Editing a nanobody against a DUF5666 protein

The target was a DUF5666 domain-containing protein from Pseudomonadota, possibly just one domain of it. Its sequence was: MKRLSLAVIAAGVLTLPAWGHHSHGNYTMTEYVNLEGTVTELHWINPHIWIYLEVTDESGESAIWALEAAGASGLARQGITQDMVQAGDKISVRCHHLRDRSNGCLLGFLTPEGGEEREWD

The binder was a 118-residue nanobody that started as: QVQLVESGGGLVQAGGSLRLSCAASGSISSITVMGWYRQAPGKERELVAAIKLRIGITYYADSVKGRFTISRDNAKNTVYLQMNSLKPEDTAVYYCAAWDGRRSILYWGQGTQVTVSS

Predicted structure:
């Protein structure tokens, strides 16, 4: 008699940190930091859109930054549409860093590679 | 040029309330944040509350959380600071501030005195 062995495959689910996703926004309201990186994920939603940006430092180490911005409806009224920034795009931003210095920022201005700077908050 | 005009300061007993107003005028199209700083005698000026004008995200200093509320009226280019449960430690000159996000320049009002007596 052959014994059937059930192999349980444990699928590891890699989840992104959620801390920047649900931030209450304790930002440095009267200063900017500058970030440059590649968009990894974008959530075009209300009341605030979220852009996740891979930023590589001078040592070659990368981190994901969570960028909070205006809502989809507010940006659309300004003529900013969801096709203007997509996953894989390289962008530069001026944004208000979280006061605890974690990898979260309140977006002020965004410049697509080869494009013009526009206000996203 | 940006002008900021504060009003609503004064003398109030501890536990009382005041509402400050700041009206902005002039070349204000690139003002992205408005807020309130305060400076007590012998102390450095400190940020008390701020609001990102378009999206309404706020900041509060820990010493005022739950007591102070910042709000805005975009049609009037005005921000308000509702100050409740006032303490003698809140005694200071309160300055409206406006931040031009495009130029990274901070503009200041003339200040309004708030005095909280015990």
């Amino acid at each position: 008699m052959k014994r059937l062995s059930l192999a349980v495959i444990a699928a590891g689910v890699l989840t992104l940190p959620a801390w920047g996703h649900h931030s209450h926004g304790n930002y440095t309201m009267t200063e900017y930091v500058n970030l440059e990186g590649t968009v990894t994920e974008l959530h075009w939603i209300n009341p605030h859109i979220w852009i996740y940006l891979e930023v590589t430092d001078e040592s070659g180490e990368s981190a994901i930054w969570a960028l909070e911005a205006a809502g989809a409806s507010g940006l659309a009224r300004q003529g900013i549409t969801q096709d203007m920034v997509q996953a894989g795009d390289k962008i530069s931003v001026r944004c208000h860093h979280l006061r605890d210095r974690s990898n979260g920022c309140l977006l002020g201005f965004l410049t697509p590679e080869g494009g013009e700077e526009r206000e996203w908050d | 040029q940006v002008q900021l005009v504060e009003s609503g300061g004064g003398l109030v007993q501890a536990g009382g309330s005041l509402r400050l107003s700041c009206a902005a005028s002039g070349s204000i199209s690139s003002i992205t944040v408005m807020g309130w700083y305060r400076q007590a005698p012998g102390k450095e000026r400190e940020l008390v509350a701020a609001i990102k004008l378009r999206i309404g995200i706020t900041y509060y200093a820990d010493s005022v959380k739950g007591r102070f509320t910042i709000s805005r009226d975009n049609a009037k280019n005005t921000v308000y600071l509702q100050m409740n449960s006032l303490k003698p430690e809140d005694t200071a000159v309160y300055y409206c501030a406006a931040w031009d996000g495009r130029r990274s320049i901070l503009y200041w009002g003339q200040g309004t005195q708030v005095t909280v007596s015990s």

The site combined strand residues of the target, including Arg94, His96, Leu106 and Phe109, with its loop from Met29 to Tyr32 and its acidic C-terminal end at Glu119 and Asp121. Numbering is sequential along each chain and follows no antibody scheme. All structures and outcomes here were computed, and none was measured. Each trial was built on, and compared with, the best design so far, called the current lead.

The first trial was Leu106Asn in the binder's CDR3, where leucine lay against target Thr30. The variant lost a great deal of predicted affinity, and no reliable pose emerged. Losing a nonpolar contact may have mattered with the rest of this loop unchanged.

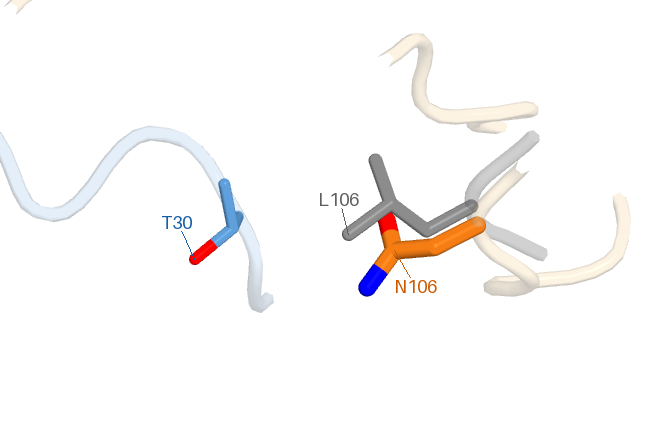
Binder Leu106Asn is shown by target Thr30, with the old side chain gray, the new one orange and the target blue. These views use one predicted model apiece and draw its polar contacts as dashes; the text counts only contacts that most of the models share.

Ile55Thr changed a CDR2 residue that rested on target Ala70 and Asp121. The computed verdict was strongly detrimental, with the binder's placement left uncertain. Threonine keeps the branching of isoleucine but is smaller and more polar, so it probably covered this patch less well.

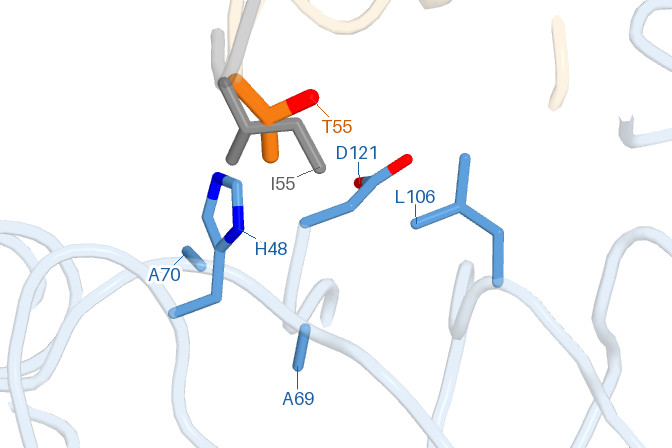
Ile55Thr is laid onto the earlier pose near target Ala70 and Asp121.

Ile55Leu/Ala97Met/Ile105Tyr altered that same isoleucine and two CDR3 residues with no steady target contact. Modelled binding deteriorated sharply relative to the current lead. With no dependable pose and three simultaneous edits, the loss could not be assigned to any one.

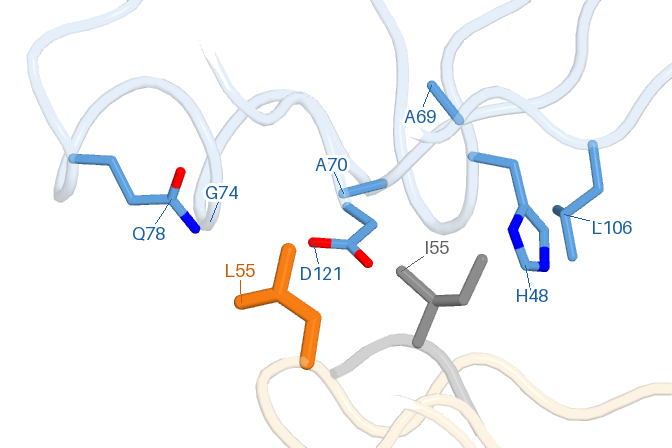
Ile55Leu is shown among target Ala70, Gln78 and Asp121.

Arg102Glu reversed a charge in CDR3. The arginine formed a salt bridge with target Glu117, leaned on target Phe109 and made a backbone hydrogen bond to target Arg94. The variant was predicted to lose much of its affinity and could not be placed with confidence. An attraction to Glu117 had plausibly become a repulsion.

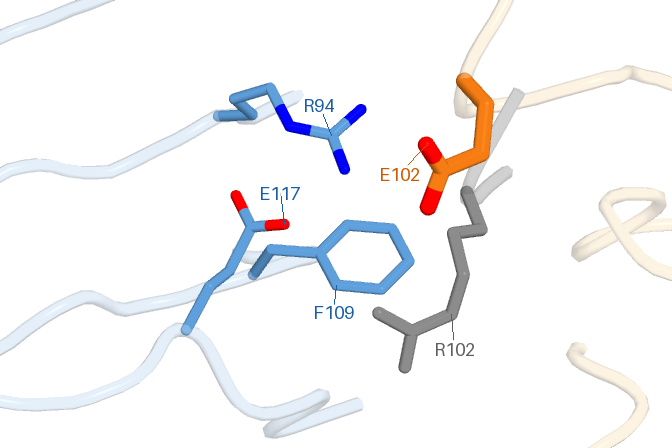
Arg102Glu is shown with target Arg94, Phe109 and Glu117.

Next came Lys52Val/Ile55Ser/Gly101Leu. The CDR2 lysine hydrogen-bonded to target His96, touched target Leu106 and paired with target Asp121, which binder Ile55 also met. The CDR3 glycine made a backbone hydrogen bond to target Arg94. The prediction was severely detrimental, without a credible pose. Valine could not supply the lysine's polar interactions, although the other edits may also have contributed.

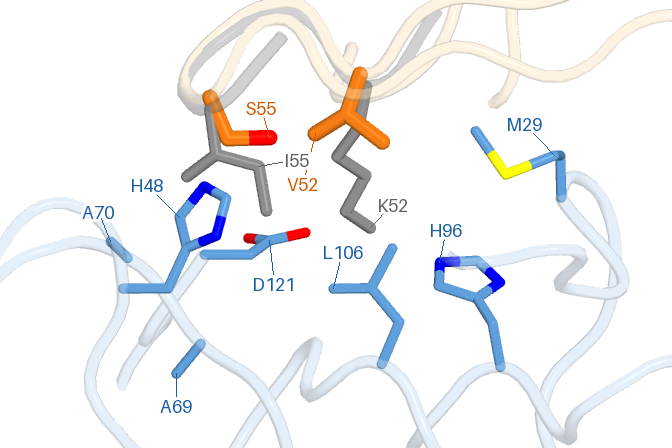
Lys52Val and Ile55Ser are laid onto the earlier pose near target Ala70, His96 and Asp121.

Thr58Ala trimmed a CDR2 residue that only grazed target Gly25. Predicted binding deteriorated. Alanine grazed the same glycine, but the hydrogen bonds from binder Tyr37 to target Thr30 and from the binder's Arg102 backbone to target Arg94 disappeared. The local contact did not explain the loss, which may have been indirect.

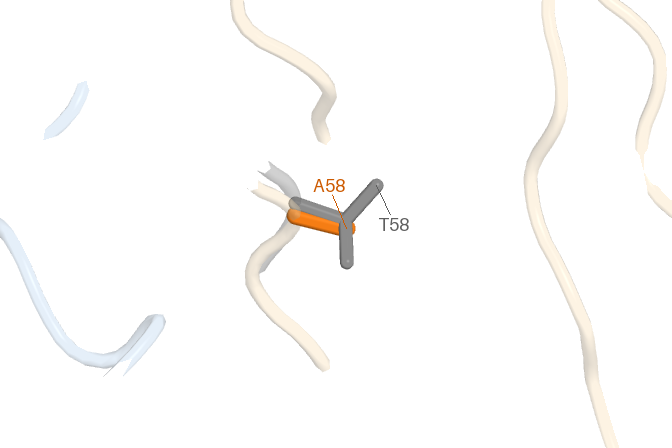
Thr58Ala is shown with no target residue near enough to draw.

Gly101Met added a side chain where the binder's backbone bonded to target Arg94. This variant lost affinity in the prediction. Methionine kept the bond and reached target Thr30, Tyr32 and His96. However, binder Val33 left target Met29, binder Trp99 left target Glu31, and binder Tyr37 lost its bond to target Thr30. The long side chain apparently made room at its neighbours' expense.

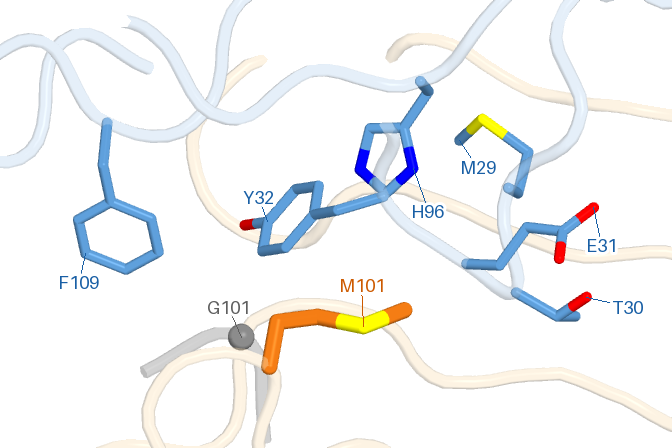
Gly101Met is shown against target Thr30, Tyr32 and His96.

Trp99Leu/Gly101Ser/Leu106Asn was also made on the starting design, still the current lead. The CDR3 tryptophan covered target Thr30, Glu31, Tyr32 and His96, the glycine bonded to target Arg94, and the leucine touched target Thr30. The computed verdict was beneficial, and all three edits were carried forward.

The pose shifted. Binder Leu99 held the target loop but gave up His96, binder Ser101 kept the backbone bond and added target Tyr32 and Phe109, and binder Asn106 stayed on Thr30. Binder Thr32 gained a hydrogen bond to target Tyr32 and contact with Phe109. Meanwhile binder Tyr37 traded its bond to Thr30 for packing, binder Lys52 lost its bond to His96, and binder Val33 left target Met29. Since Leu106Asn alone had been harmful, its effect seemed to depend on the surrounding loop and pose.

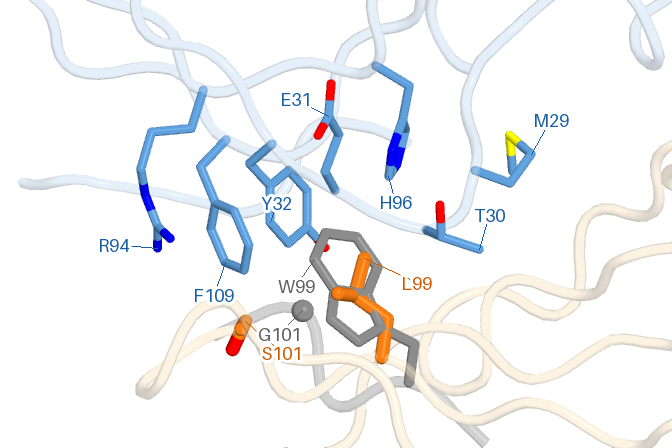
Trp99Leu and Gly101Ser are shown with target Thr30, Tyr32, Arg94 and Phe109.

Ile55Leu was then tried alone, at a residue that now touched only target Asp121. Modelled binding improved, and the variant became the current lead. Leucine kept Asp121 and reached Gln78 on a target helix, while binder Lys52 settled against target His96 and binder Ile57 against Asp121. Moving the branch one carbon outward probably fitted this pose better without sacrificing nonpolar bulk.

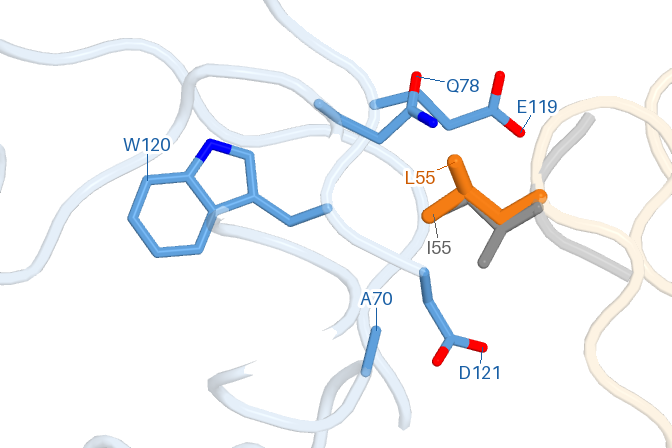
Ile55Leu is shown with target Gln78 and Asp121.

Ala97Met/Arg102Thr/Arg103Tyr changed three CDR3 residues that had no steady partners, binder Arg102 having lost its earlier ones. The variant gained predicted affinity and became the current lead. Of the new residues, only methionine engaged the target, at Met29 and Thr30. Binder Leu47 also met Met29, and binder Ser104 and Asn106 formed hydrogen bonds to the target backbone at Tyr32 and Thr30, respectively. Methionine may have filled a gap in the shifted pose, but it was never tested alone and had earlier been part of a losing combination.

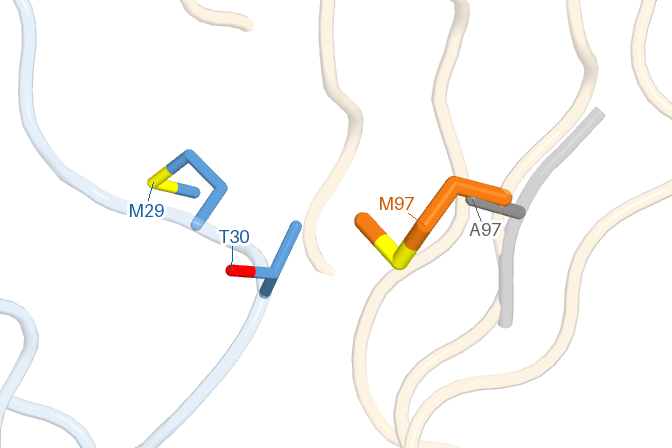
Ala97Met is shown beside target Met29 and Thr30.

Val33Phe enlarged a CDR1 residue that was by now back against target Met29. The predicted effect was highly detrimental, and no trustworthy pose was found. With several binder side chains already gathered around Met29, there was probably no room for a ring.

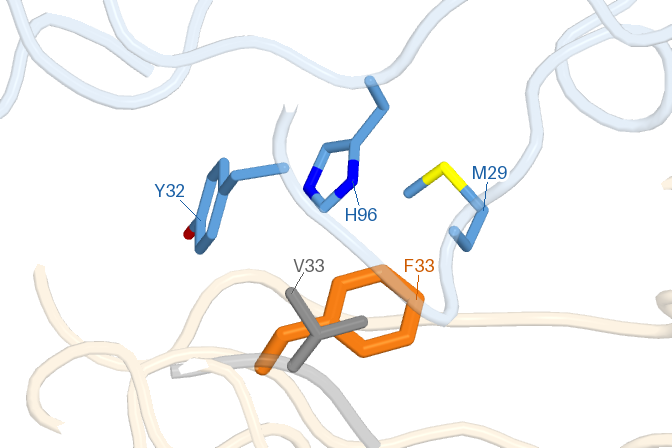
Val33Phe is shown with target Met29, Tyr32 and His96.

Val33His/Ser104Asp/Asn106Asp replaced the same valine and the two CDR3 residues bonded to the target backbone at Tyr32 and Thr30. Computed binding deteriorated greatly, leaving the pose unresolved. Crowding by histidine was one possible cause, and placing two carboxylates near a loop carrying target Glu31 was another.

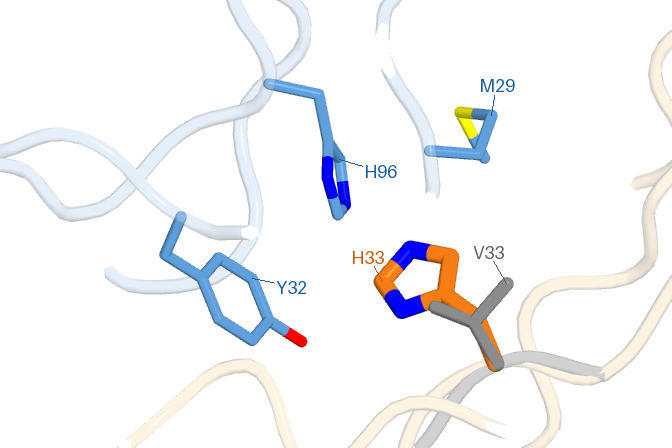
Val33His is laid onto the earlier pose near target Met29, Tyr32 and His96.

In Thr32Ser/Asp100Glu/Ile105Tyr, the CDR1 threonine had been hydrogen-bonded to target Tyr32, while the two CDR3 residues lacked steady contacts. The variant roughly kept its predicted affinity and was not adopted. Serine preserved the bond, glutamate merely brushed target Tyr32, and the new tyrosine found no lasting partner. A hydroxyl seemed sufficient at binder position 32.

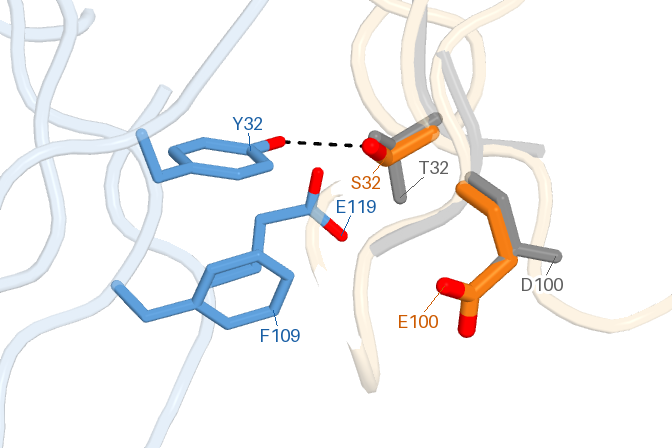
Thr32Ser and Asp100Glu are shown with target Tyr32, Phe109 and Glu119.

Asn106Glu altered the binder residue that lay on target Thr30 and bonded to its backbone. The modelled verdict was strongly detrimental, with no settled pose. Glutamate is longer and charged, and its side chain cannot donate a hydrogen bond as an amide does. Any of those differences could have spoiled the fit.

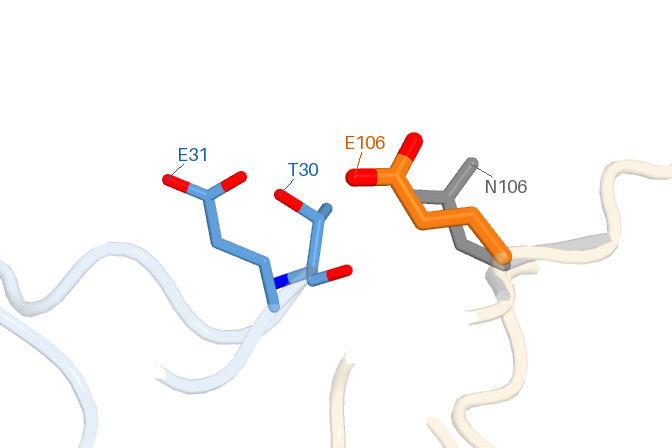
Asn106Glu is laid onto the earlier pose beside target Thr30 and Glu31.

Thr32Ser/Ser104Gly/Ile105Tyr changed both binder residues that hydrogen-bonded to target Tyr32, plus the unengaged isoleucine. Predicted binding persisted about unchanged, and the current lead stayed. The new serine again held its bond, while neither glycine nor tyrosine made steady contact. The bond from binder Ser104 therefore looked dispensable, at least in this combination.

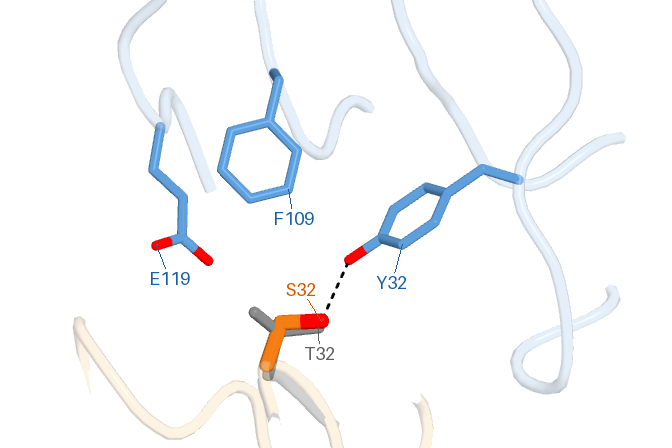
Thr32Ser is shown near target Tyr32, Phe109 and Glu119.

Tyr59Trp replaced a CDR2 ring that sat on target His48 and Leu106 and hydrogen-bonded to target Asp121. The variant lost predicted affinity by a large margin. Tryptophan gave up those partners, instead touching target His24 and bonding to the backbone of target Gly25. Larger and lacking the hydroxyl, it presumably could not occupy the tyrosine's place.

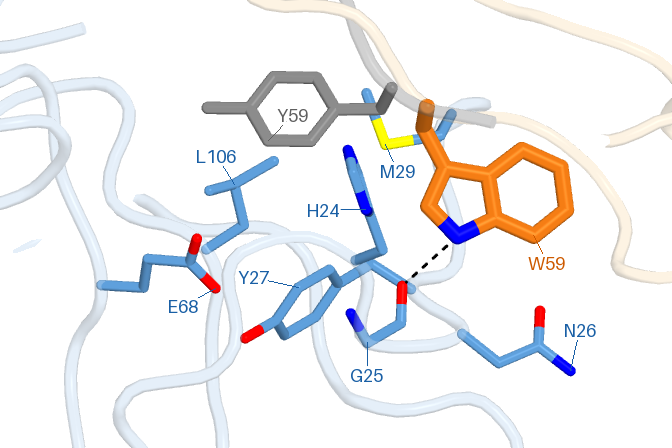
Tyr59Trp is shown with target His24, Gly25 and Leu106.

Leu55Phe/Leu99Arg/Ser104Gly changed the leucine on target Gln78 and Asp121, the leucine along target Thr30 to Tyr32, and the serine bonded to that loop. The computed effect was severely detrimental, and no pose was convincing. Because Ser104Gly had been tolerated before, suspicion fell on the bulkier phenylalanine or the charged arginine, though neither was isolated.

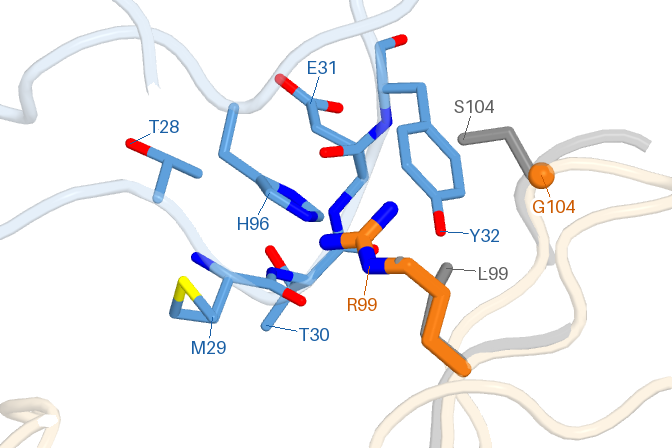
Leu99Arg and Ser104Gly are laid onto the earlier pose along target Thr30, Glu31 and Tyr32.

The best design overall carried Ile55Leu/Ala97Met/Trp99Leu/Gly101Ser/Arg102Thr/Arg103Tyr/Leu106Asn. It was predicted to bind far better than the start, with a confidently modelled interface. Its sequence was: QVQLVESGGGLVQAGGSLRLSCAASGSISSITVMGWYRQAPGKERELVAAIKLRLGITYYADSVKGRFTISRDNAKNTVYLQMNSLKPEDTAVYYCMALDSTYSINYWGQGTQVTVSS

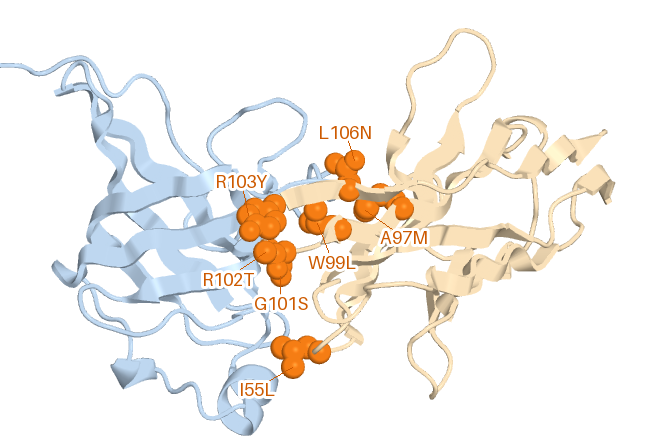
The final complex is shown with the target pale blue, the binder pale orange and side chains that differ from the start as orange spheres.

On this target, the predictions favor close packing around the loop from Met29 to Tyr32. Binder Val33, Leu47, Ala50 and Met97 supplied nonpolar surface for target Met29, binder Tyr37 and Trp108 met target Thr30, and binder Leu99 lay along the loop. Small neutral polar residues suited the neighbouring binder positions: threonine or serine at 32 for target Tyr32, serine at 101 by target Arg94 and Phe109, and asparagine at 106 for the target Thr30 backbone. The CDR3 choices were supported only as combinations, with that asparagine accepted only alongside the edits at 99 and 101.

At the target's acidic end, the predictions favor positive charge, with binder Lys52 pairing with target Asp121 and binder Arg54, which was never varied, with target Glu119. Beside them they favor leucine at binder position 55 and tyrosine at 59. They argue against rings at binder position 33, small polar residues at 55, tryptophan at 59, long side chains at 101 and acids at 106, as well as glutamate at 102 while that position faces target Glu117. Binder Thr58 also appears worth keeping, despite its marginal contact.